# Side-chain swaps in a nanobody against a Haloferacales GTPase

The target is a GTPase from Haloferacales, possibly a single domain of it.

Target sequence: MLLTDTVGFISDLPHWLVESFQSTLDSVYHADLVLLVVDASEPIKEMREKLVTSHDTLRDRNEAPLLTVFNKTDLIDDAELDEKRAALSGIAPNPIAVSGKTGDSVDQLRERVEAELPDWETERLVVPMADETMSLVSWVHDHAYVDTESYGSEQVILEFEARPAIIEQARARAADLTPVESA

Starting nanobody, numbered sequentially along the chain: QVQLVESGGGLVQAGDSLRLSCAASGRAFRHHNYGWFRQALGKEREFVAVIGRLFGTTYYTDSVKGRFTISRDNAKNTVYLQMNSLKPEDTAVYYCARRRNLRPGVIPSPSSVNYWGQGTQVTVSS

Computed backbone of the complex, before any changes:
Amino acid sequence: MLLTDTVGFISDLPHWLVESFQSTLDSVYHADLVLLVVDASEPIKEMREKLVTSHDTLRDRNEAPLLTVFNKTDLIDDAELDEKRAALSGIAPNPIAVSGKTGDSVDQLRERVEAELPDWETERLVVPMADETMSLVSWVHDHAYVDTESYGSEQVILEFEARPAIIEQARARAADLTPVESA
Amino acid sequence: QVQLVESGGGLVQAGDSLRLSCAASGRAFRHHNYGWFRQALGKEREFVAVIGRLFGTTYYTDSVKGRFTISRDNAKNTVYLQMNSLKPEDTAVYYCARRRNLRPGVIPSPSSVNYWGQGTQVTVSS
Repeated sequence: MLLTDTVGFISDLPHWLVESFQSTLDSVYHADLVLLVVDASEPIKEMREKLVTSHDTLRDRNEAPLLTVFNKTDLIDDAELDEKRAALSGIAPNPIAVSGKTGDSVDQLRERVEAELPDWETERLVVPMADETMSLVSWVHDHAYVDTESYGSEQVILEFEARPAIIEQARARAADLTPVESA
Repeated sequence: QVQLVESGGGLVQAGDSLRLSCAASGRAFRHHNYGWFRQALGKEREFVAVIGRLFGTTYYTDSVKGRFTISRDNAKNTVYLQMNSLKPEDTAVYYCARRRNLRPGVIPSPSSVNYWGQGTQVTVSS
């Protein structure tokens, strides 16, 4: 089982950017941070349309934070870049500007990605002893670092560390074990 | 619970080198950001260095750039601070810290820290 932080990409994926993140890539729907890459040399109208389309694609997936990346910023000047940041701030707050022509952009992007990735957290689950409980316990072991587990006559207690998205999934699965279904 | 235990402090002379170590408990060490802060007598605790969890990206306060190097060994659950060309103004208690993510260009503050070590004294005599 692989317990790693992952990055997902949406939109205009230049080859050099994908290569920079090879070992951390995952699908956008399973990633801990999603990068939305748009071409900053395009007119604001086209950039907005791509941003809106990408957000619509993700609207039912609100678990991972989204970082907007303005690519090809070497093709515009600082005044135009500032104008585009301001005009698009409602849908793309605090974007990072990059260029495939300079290696400095990769280091800056990596720094920003490390800053934006969610922290791993410690979680404590108390779940009832039921037929499906051991399946949940097995799932938590597969997706998290389990620090302790305790088996009582009526409940199981798990303490573990995981990404926020995994913790939310564990909580949802635990909620499905509540008495409503056994009643 | 996470425990952070610093070691390697001591009394040295200006120009000397010293290496601090921070042993972290727990099985999820590689998934966290770590750093060093220091507190001189009568001053507030200040940021020294940080190392990221994903790419190992490092940041340093300006006064230590080029002299100090932060590193990590995920196999040993240990963070290091190599301090070269030490100066009397480097005299402080040095604290290992496990931190929340930081925004680029923002000076890390103590409020960004989840867990602190007990500290180790570094004294640099002139």

All structures and outcomes here are computed predictions, and none has been confirmed by experiment.

Round 1. The starting nanobody receives Gly26→Ser in CDR1 and Arg53→Lys in CDR2. Gly26 has no steady target contact, while Arg53 lies against the target's Leu117 and hydrogen-bonds to the backbone of Leu117 and Pro118. The modelled interface improves, and both swaps are carried forward. Lys53 keeps the Leu117 packing and the Pro118 bond. Ser26 now bonds to the target's Glu161, and the binder's Tyr115 to the target's Thr122. These added bonds may explain the gain, though neither swap is tested alone.

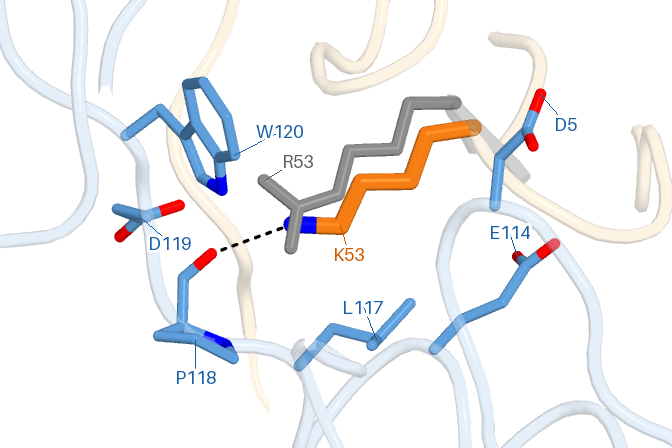
Arg53→Lys near Leu117, Pro118 and Asp119, with the old side chain gray, the new one orange and target residues blue. Each close-up shows one of several predicted models, with close polar atoms joined by dashes; the description keeps to bonds found in a majority of the models.

Round 2. Ala28→Ser adds a hydroxyl to a CDR1 residue nestled against the target's Trp120, Tyr145 and Glu161. The swap is predicted to be tolerated but brings no gain, so Ala28 stays. Serine bonds to Glu161 and loses touch with Trp120, perhaps an even trade.

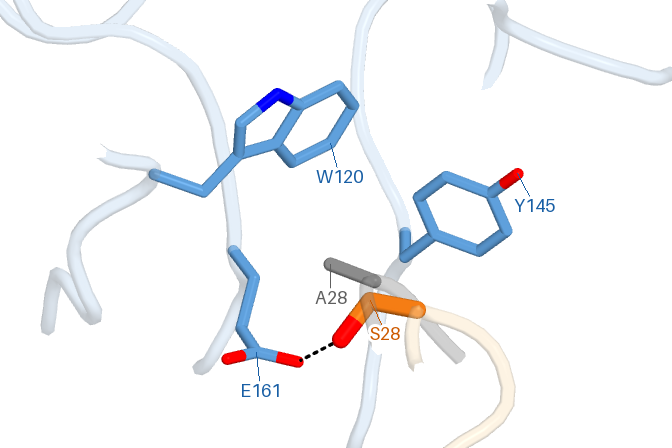
Ala28→Ser beside the target's Trp120, Tyr145 and Glu161.

Round 3. Asn101→Glu alters a CDR3 residue that hydrogen-bonds to the target's Asp119 and to the backbone of Glu114 and Leu117. The variant is a poorer predicted binder and is dropped. Glu101 only grazes Asp119. A carboxylate cannot donate hydrogen bonds as the amide does, and is probably repelled by the aspartate.

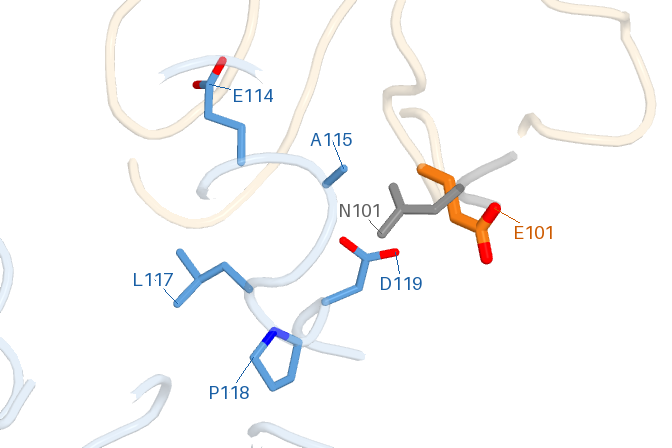
Asn101→Glu with the target's Glu114, Leu117 and Asp119.

Round 4. Leu54→Phe in CDR2 is paired with Asn101→Tyr. Leu54 rests on the target's Glu114 and Leu117, with a backbone bond to Glu114, and Asn101 holds the bonds just described. The pair is computed to be unfavorable and is discarded. Phe54 reaches the target's Asp5, Val7 and Phe21 but loses Glu114, while Tyr101 hardly meets Asp119. The lost hydrogen bonds plausibly outweigh the new packing.

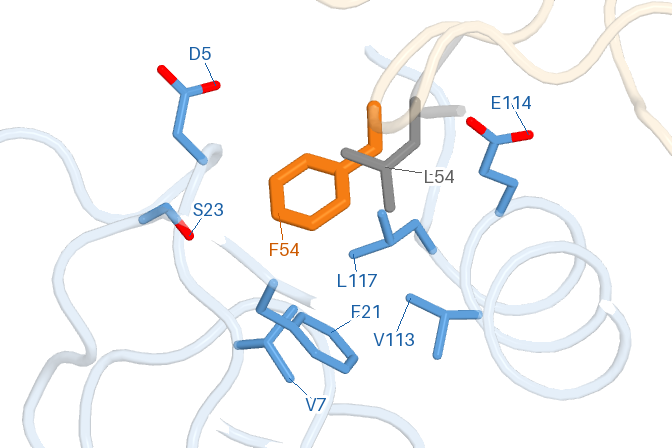
Leu54→Phe among the target's Asp5, Val7, Phe21, Glu114 and Leu117.

Round 5. His31→Tyr in CDR1 comes with Phe55→Gln in CDR2. His31 bonds to the target's Asp32 and contacts Trp120 and Tyr145. Phe55 covers the target's Arg110, Val113 and Glu114, bonding to Glu114 through its backbone. The modelled interface deteriorates sharply, and neither swap is kept. No reliable pose emerges. Replacing the phenyl ring with a polar amide could remove important nonpolar packing, but Tyr31 may also contribute.

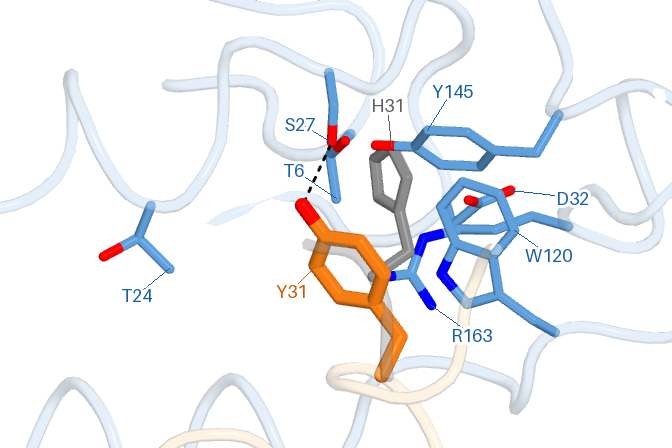
His31→Tyr near the target's Asp32, Trp120 and Tyr145.

Round 6. Lys53→Glu reverses the charge of the residue touching the target's Leu117 and bonding to the backbone of Pro118. This is expected to reduce affinity greatly, so Lys53 stays. The variant cannot be placed with confidence. Glutamate probably fails because it cannot donate to a backbone carbonyl and brings negative charge near the target's Glu114 and Asp119.

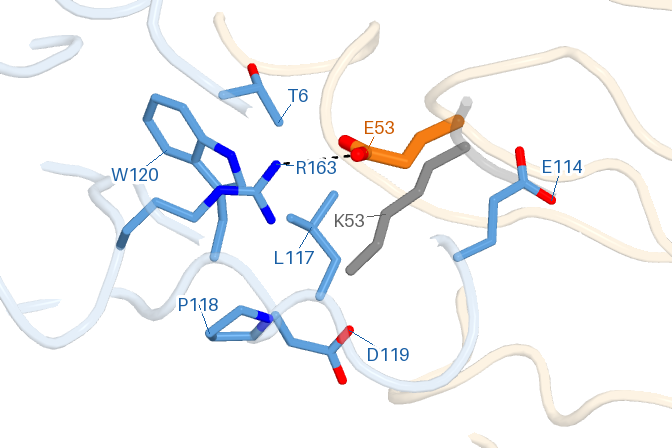
Lys53→Glu with the target's Glu114, Leu117, Pro118 and Asp119.

Round 7. Ala28→Gln and Leu54→Ile are tried together. Ala28 sits against the target's Trp120, Tyr145 and Glu161, and Leu54 against Glu114 and Leu117. The combination is predicted to be severely damaging and is set aside. The binding geometry becomes uncertain. Glutamine may be too long for a site that accepts alanine and serine, although its effect cannot be separated from that of isoleucine.

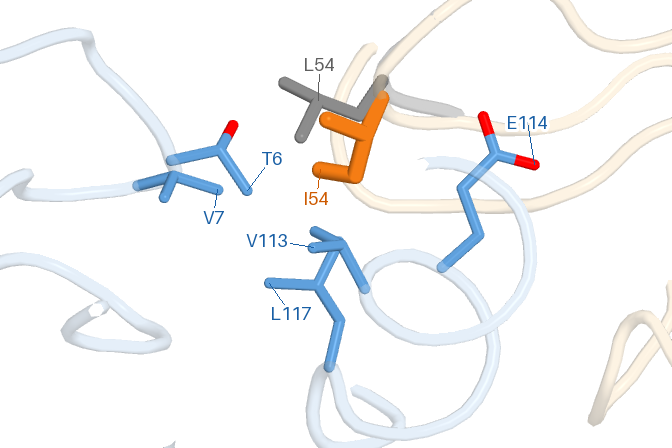
Leu54→Ile, with the variant laid onto the earlier pose, near the target's Val113, Glu114 and Leu117.

Round 8. Arg27→Tyr and Arg30→Asn both change CDR1. Arg27 leans on the target's Tyr145 and bonds to the backbone of Val146, while Arg30 bonds to Tyr145. The result is a far poorer predicted binder, and both arginines remain. With no dependable pose to inspect, a disturbed grip around Tyr145 is only a guess.

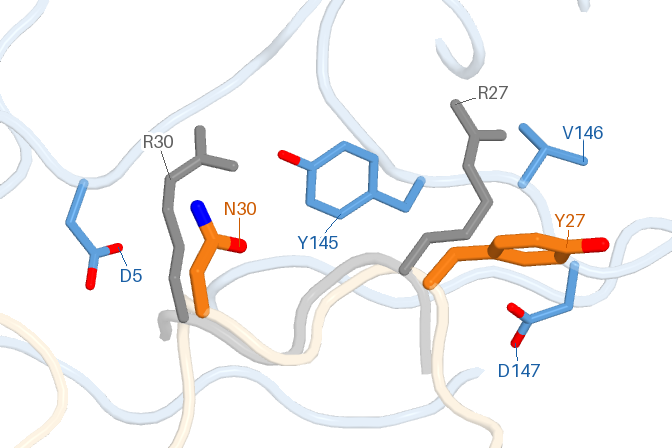
Arg27→Tyr and Arg30→Asn near the target's Asp5, Tyr145, Val146 and Asp147.

Round 9. Arg27→Asn and Leu54→Val shorten the residues that meet the target's Tyr145 and Val146, and its Glu114 and Leu117, respectively. The modelled interface is essentially unchanged, and the swaps are not adopted. Both new residues preserve the old contacts, and Asn27 adds a backbone bond to the target's Asp147. Neither the charge at 27 nor leucine's full length at 54 appears essential.

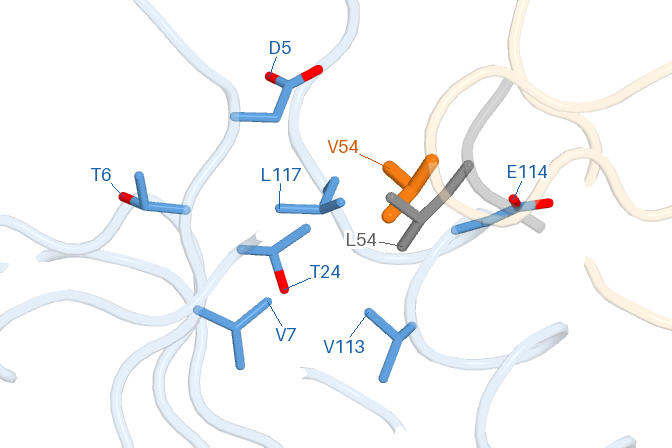
Leu54→Val beside the target's Val113, Glu114 and Leu117.

Round 10. Asn114→Asp changes a residue in the binder's CDR3 that has no steady target contact. The swap is computed to be unfavorable and is dropped. The aspartate makes no steady contact either, yet the binder's Asn101 loses its bond to the target's Leu117 and part of its hold on Asp119. The effect seems indirect, and the contacts do not reveal its cause.

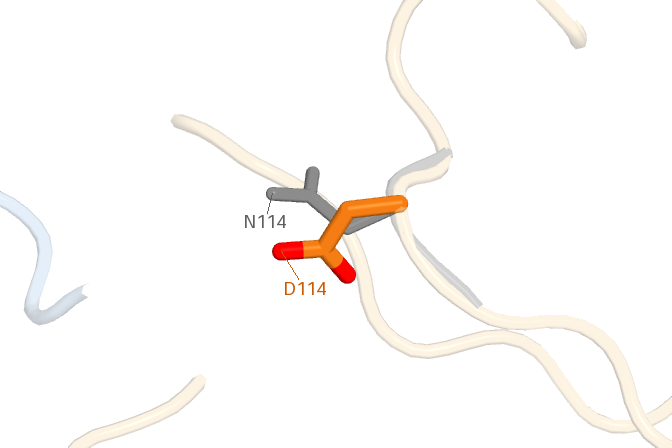
The binder's Asn114→Asp, with the old binder laid onto the new pose and no target residue close enough to draw.

Round 11. Ser26→Tyr is combined with Pro104→Lys in CDR3. Ser26 bonds to the target's Glu161, and Pro104 rests on its helical residues Glu111 and Ala115. The modelled interface deteriorates, so neither swap is retained. Tyr26 only brushes Glu161, Lys104 finds no steady partner, and the binder's Ala28 loses the target's Trp120. Both sites may prefer compact residues, but either swap could account for the decline.

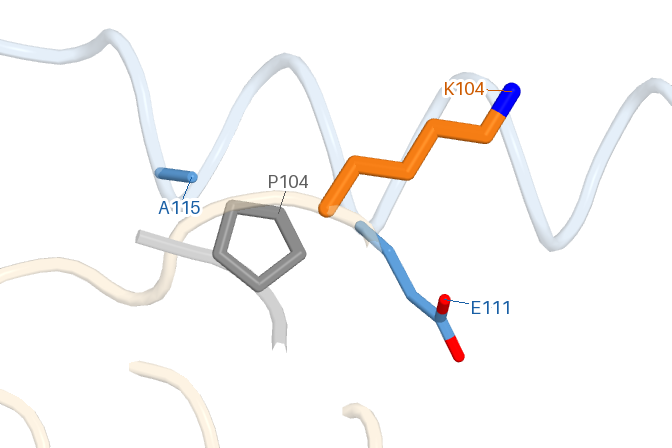
Pro104→Lys beside the target's Glu111 and Ala115.

Round 12. Asn101→Ser shrinks the residue that bonds to the target's Glu114, Leu117 and Asp119. Predicted binding stays about level, and the best design so far keeps Asn101. Serine gives up the bonds to Glu114 and Leu117 but preserves both side-chain and backbone bonds to Asp119. Since glutamate and tyrosine lose these, Asp119 looks like the partner that matters most.

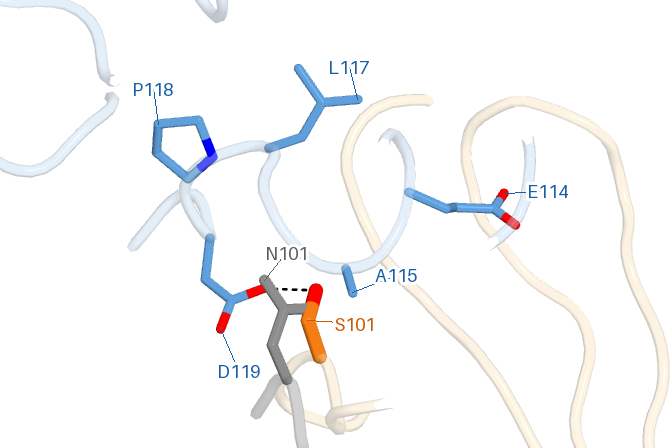
Asn101→Ser with the target's Glu114, Leu117 and Asp119.

Round 13. Lys53→Arg restores the original residue at the target's Leu117 and Pro118, while Ser112→Glu changes a CDR3 position with no steady contact. The pair is predicted to be tolerated, without benefit, and is not kept. Arg53 adds a backbone contact at Leu117 through a hydrogen bond and a salt bridge to the target's Asp119, while Glu112 finds no partner. The binder's Arg27 and Asn101 lose bonds, possibly offsetting the gain. Either basic residue seems to suit position 53.

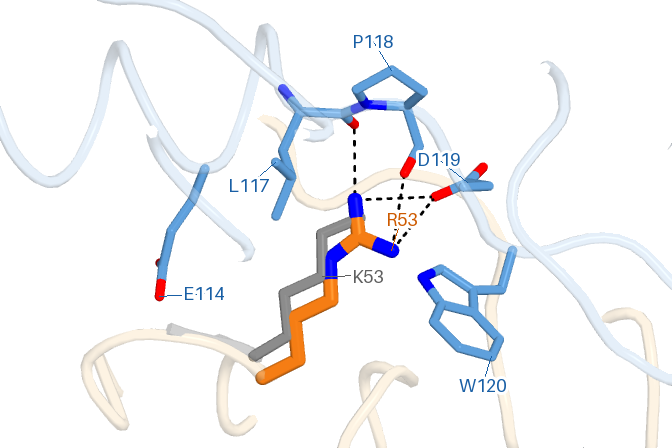
Lys53→Arg with the target's Leu117, Pro118 and Asp119.

Round 14. Arg27→Tyr returns, now with Arg98→Lys in CDR3. Arg27 contacts the target's Tyr145 and Val146, and Arg98 forms a salt bridge with its Glu161. The swaps are expected to reduce affinity steeply and are discarded. No trustworthy pose is found. Tyr27 is shared with round 8, which makes it a suspect, but lysine might also reproduce arginine's salt bridge poorly.

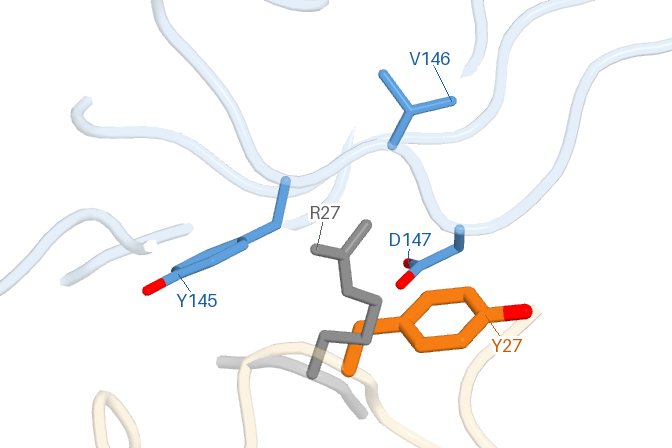
Arg27→Tyr beside the target's Tyr145, Val146 and Asp147.

Round 15. Asn101→Pro replaces the residue whose side chain and backbone both bond to the target's Asp119. The swap is predicted to be damaging, and Asn101 stays. The pose is too uncertain to show contacts. Proline has neither a backbone NH nor a polar side chain, so it probably cannot maintain those bonds.

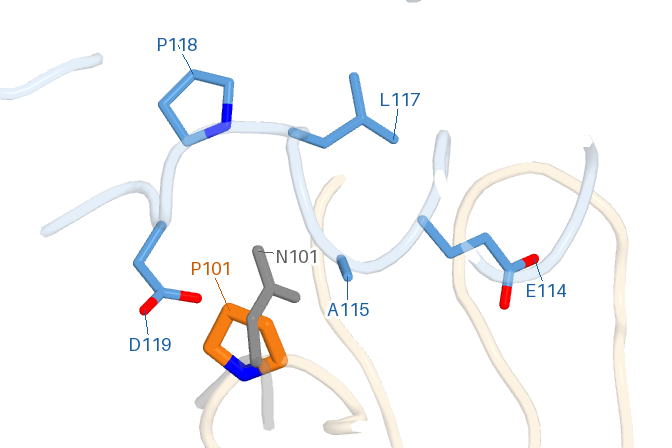
Asn101→Pro, with the variant laid onto the earlier pose, near the target's Leu117, Pro118 and Asp119.

Round 16. His31→Trp enlarges the ring that touches the target's Trp120 and Tyr145 and bonds to its Asp32. The computed effect is roughly neutral, so His31 remains. Tryptophan keeps both aromatic contacts and bonds to Tyr145 instead. This site evidently has room for a larger ring, which points tentatively toward Phe55→Gln as the problem in round 5.

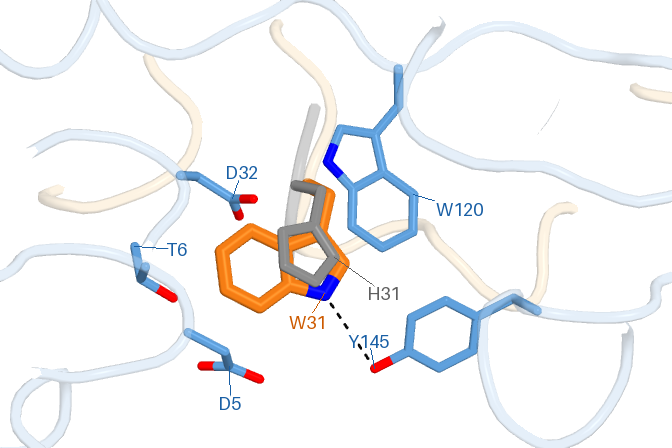
His31→Trp among the target's Asp32, Trp120 and Tyr145.

Round 17. Arg30→Tyr replaces a CDR1 residue that hydrogen-bonds to the target's Tyr145. The swap is predicted to be advantageous and joins the best design so far. Tyr30 settles against the target's Thr4, and a backbone bond to the target's Glu114 shifts from the binder's Leu54 to Thr57. Ring packing on the N-terminal loop may be worth more than arginine's hydrogen bond.

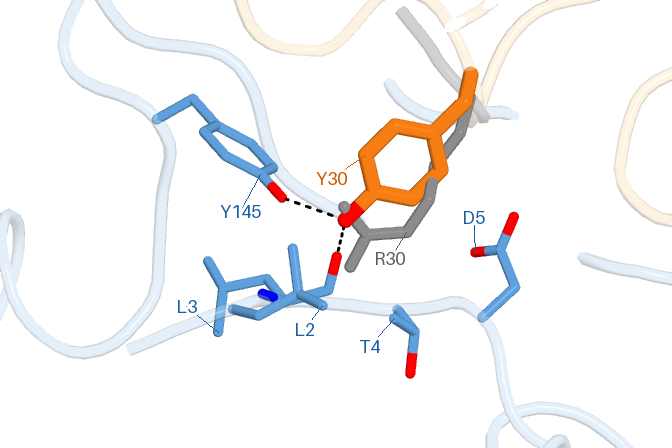
Arg30→Tyr near the target's Leu3, Thr4, Asp5 and Tyr145.

Round 18. Gly52→Asn and Leu54→Ala both alter CDR2. Gly52 only skims the target's Glu114, and Leu54 now lies against its Thr24. Together they are expected to enhance affinity substantially, and both are kept. Asn52 presses against Glu114 and hydrogen-bonds to it, while Ala54 makes only faint contact with Glu114 and Leu117. An amide donor suits the carboxylate, and the smaller neighbor may let the loop settle, but the credit belongs to the pair.

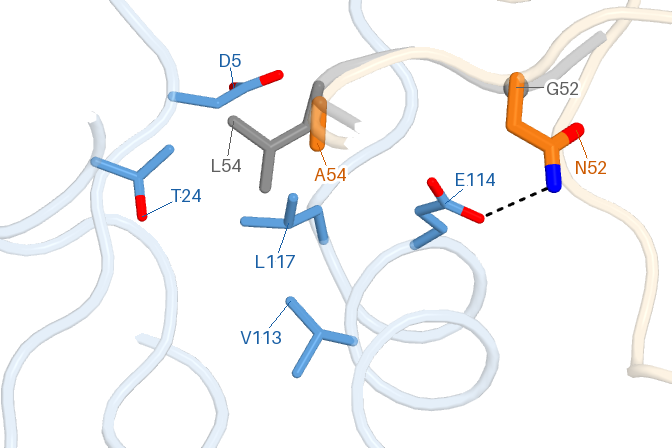
Gly52→Asn and Leu54→Ala near the target's Thr24, Glu114 and Leu117.

The best design overall carries Gly26→Ser, Arg30→Tyr, Gly52→Asn, Arg53→Lys and Leu54→Ala. It is a far better predicted binder than the starting nanobody, and its interface is modelled with moderate confidence.

Its sequence is: QVQLVESGGGLVQAGDSLRLSCAASSRAFYHHNYGWFRQALGKEREFVAVINKAFGTTYYTDSVKGRFTISRDNAKNTVYLQMNSLKPEDTAVYYCARRRNLRPGVIPSPSSVNYWGQGTQVTVSS

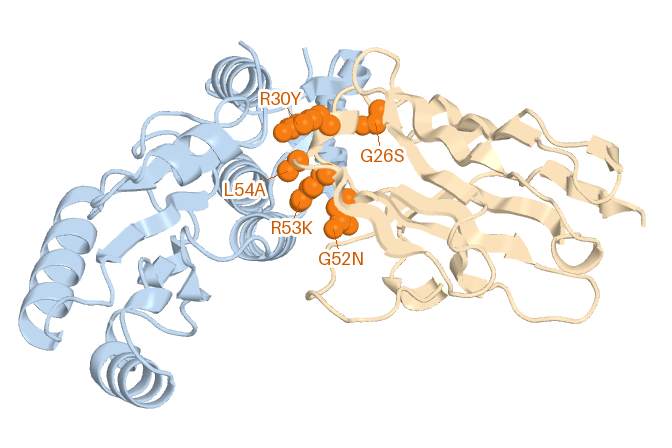
The whole final complex, with the target pale blue, the binder pale orange and side chains that differ from the start as orange spheres.

The predictions favor a binder that brings hydrogen-bond donors to the target's acidic residues and packs against the surfaces beside them. In CDR2, Asn52 and Thr57 engage the target's Glu114, and Phe55 covers its Phe21, Arg110 and Val113. Position 53 suits lysine or arginine facing the target's backbone at Leu117 and Pro118, and position 54 can be small. In CDR3, position 101 needs a small polar residue, asparagine or serine, that bonds to the target's Asp119. The binder's Ser26, His32 and Arg98 converge on the target's Glu161. A small residue at 28 and histidine or tryptophan at 31 fit the target's Trp120 and Tyr145, while tyrosine at 30 reaches its Thr4.

The predictions argue against glutamate at binder positions 53 and 101, proline at 101 and aspartate at 114. Tyrosine at 26, 27 or 101, glutamine at 28 or 55, and lysine at 98 or 104 also warrant caution, though each was tested only alongside another swap.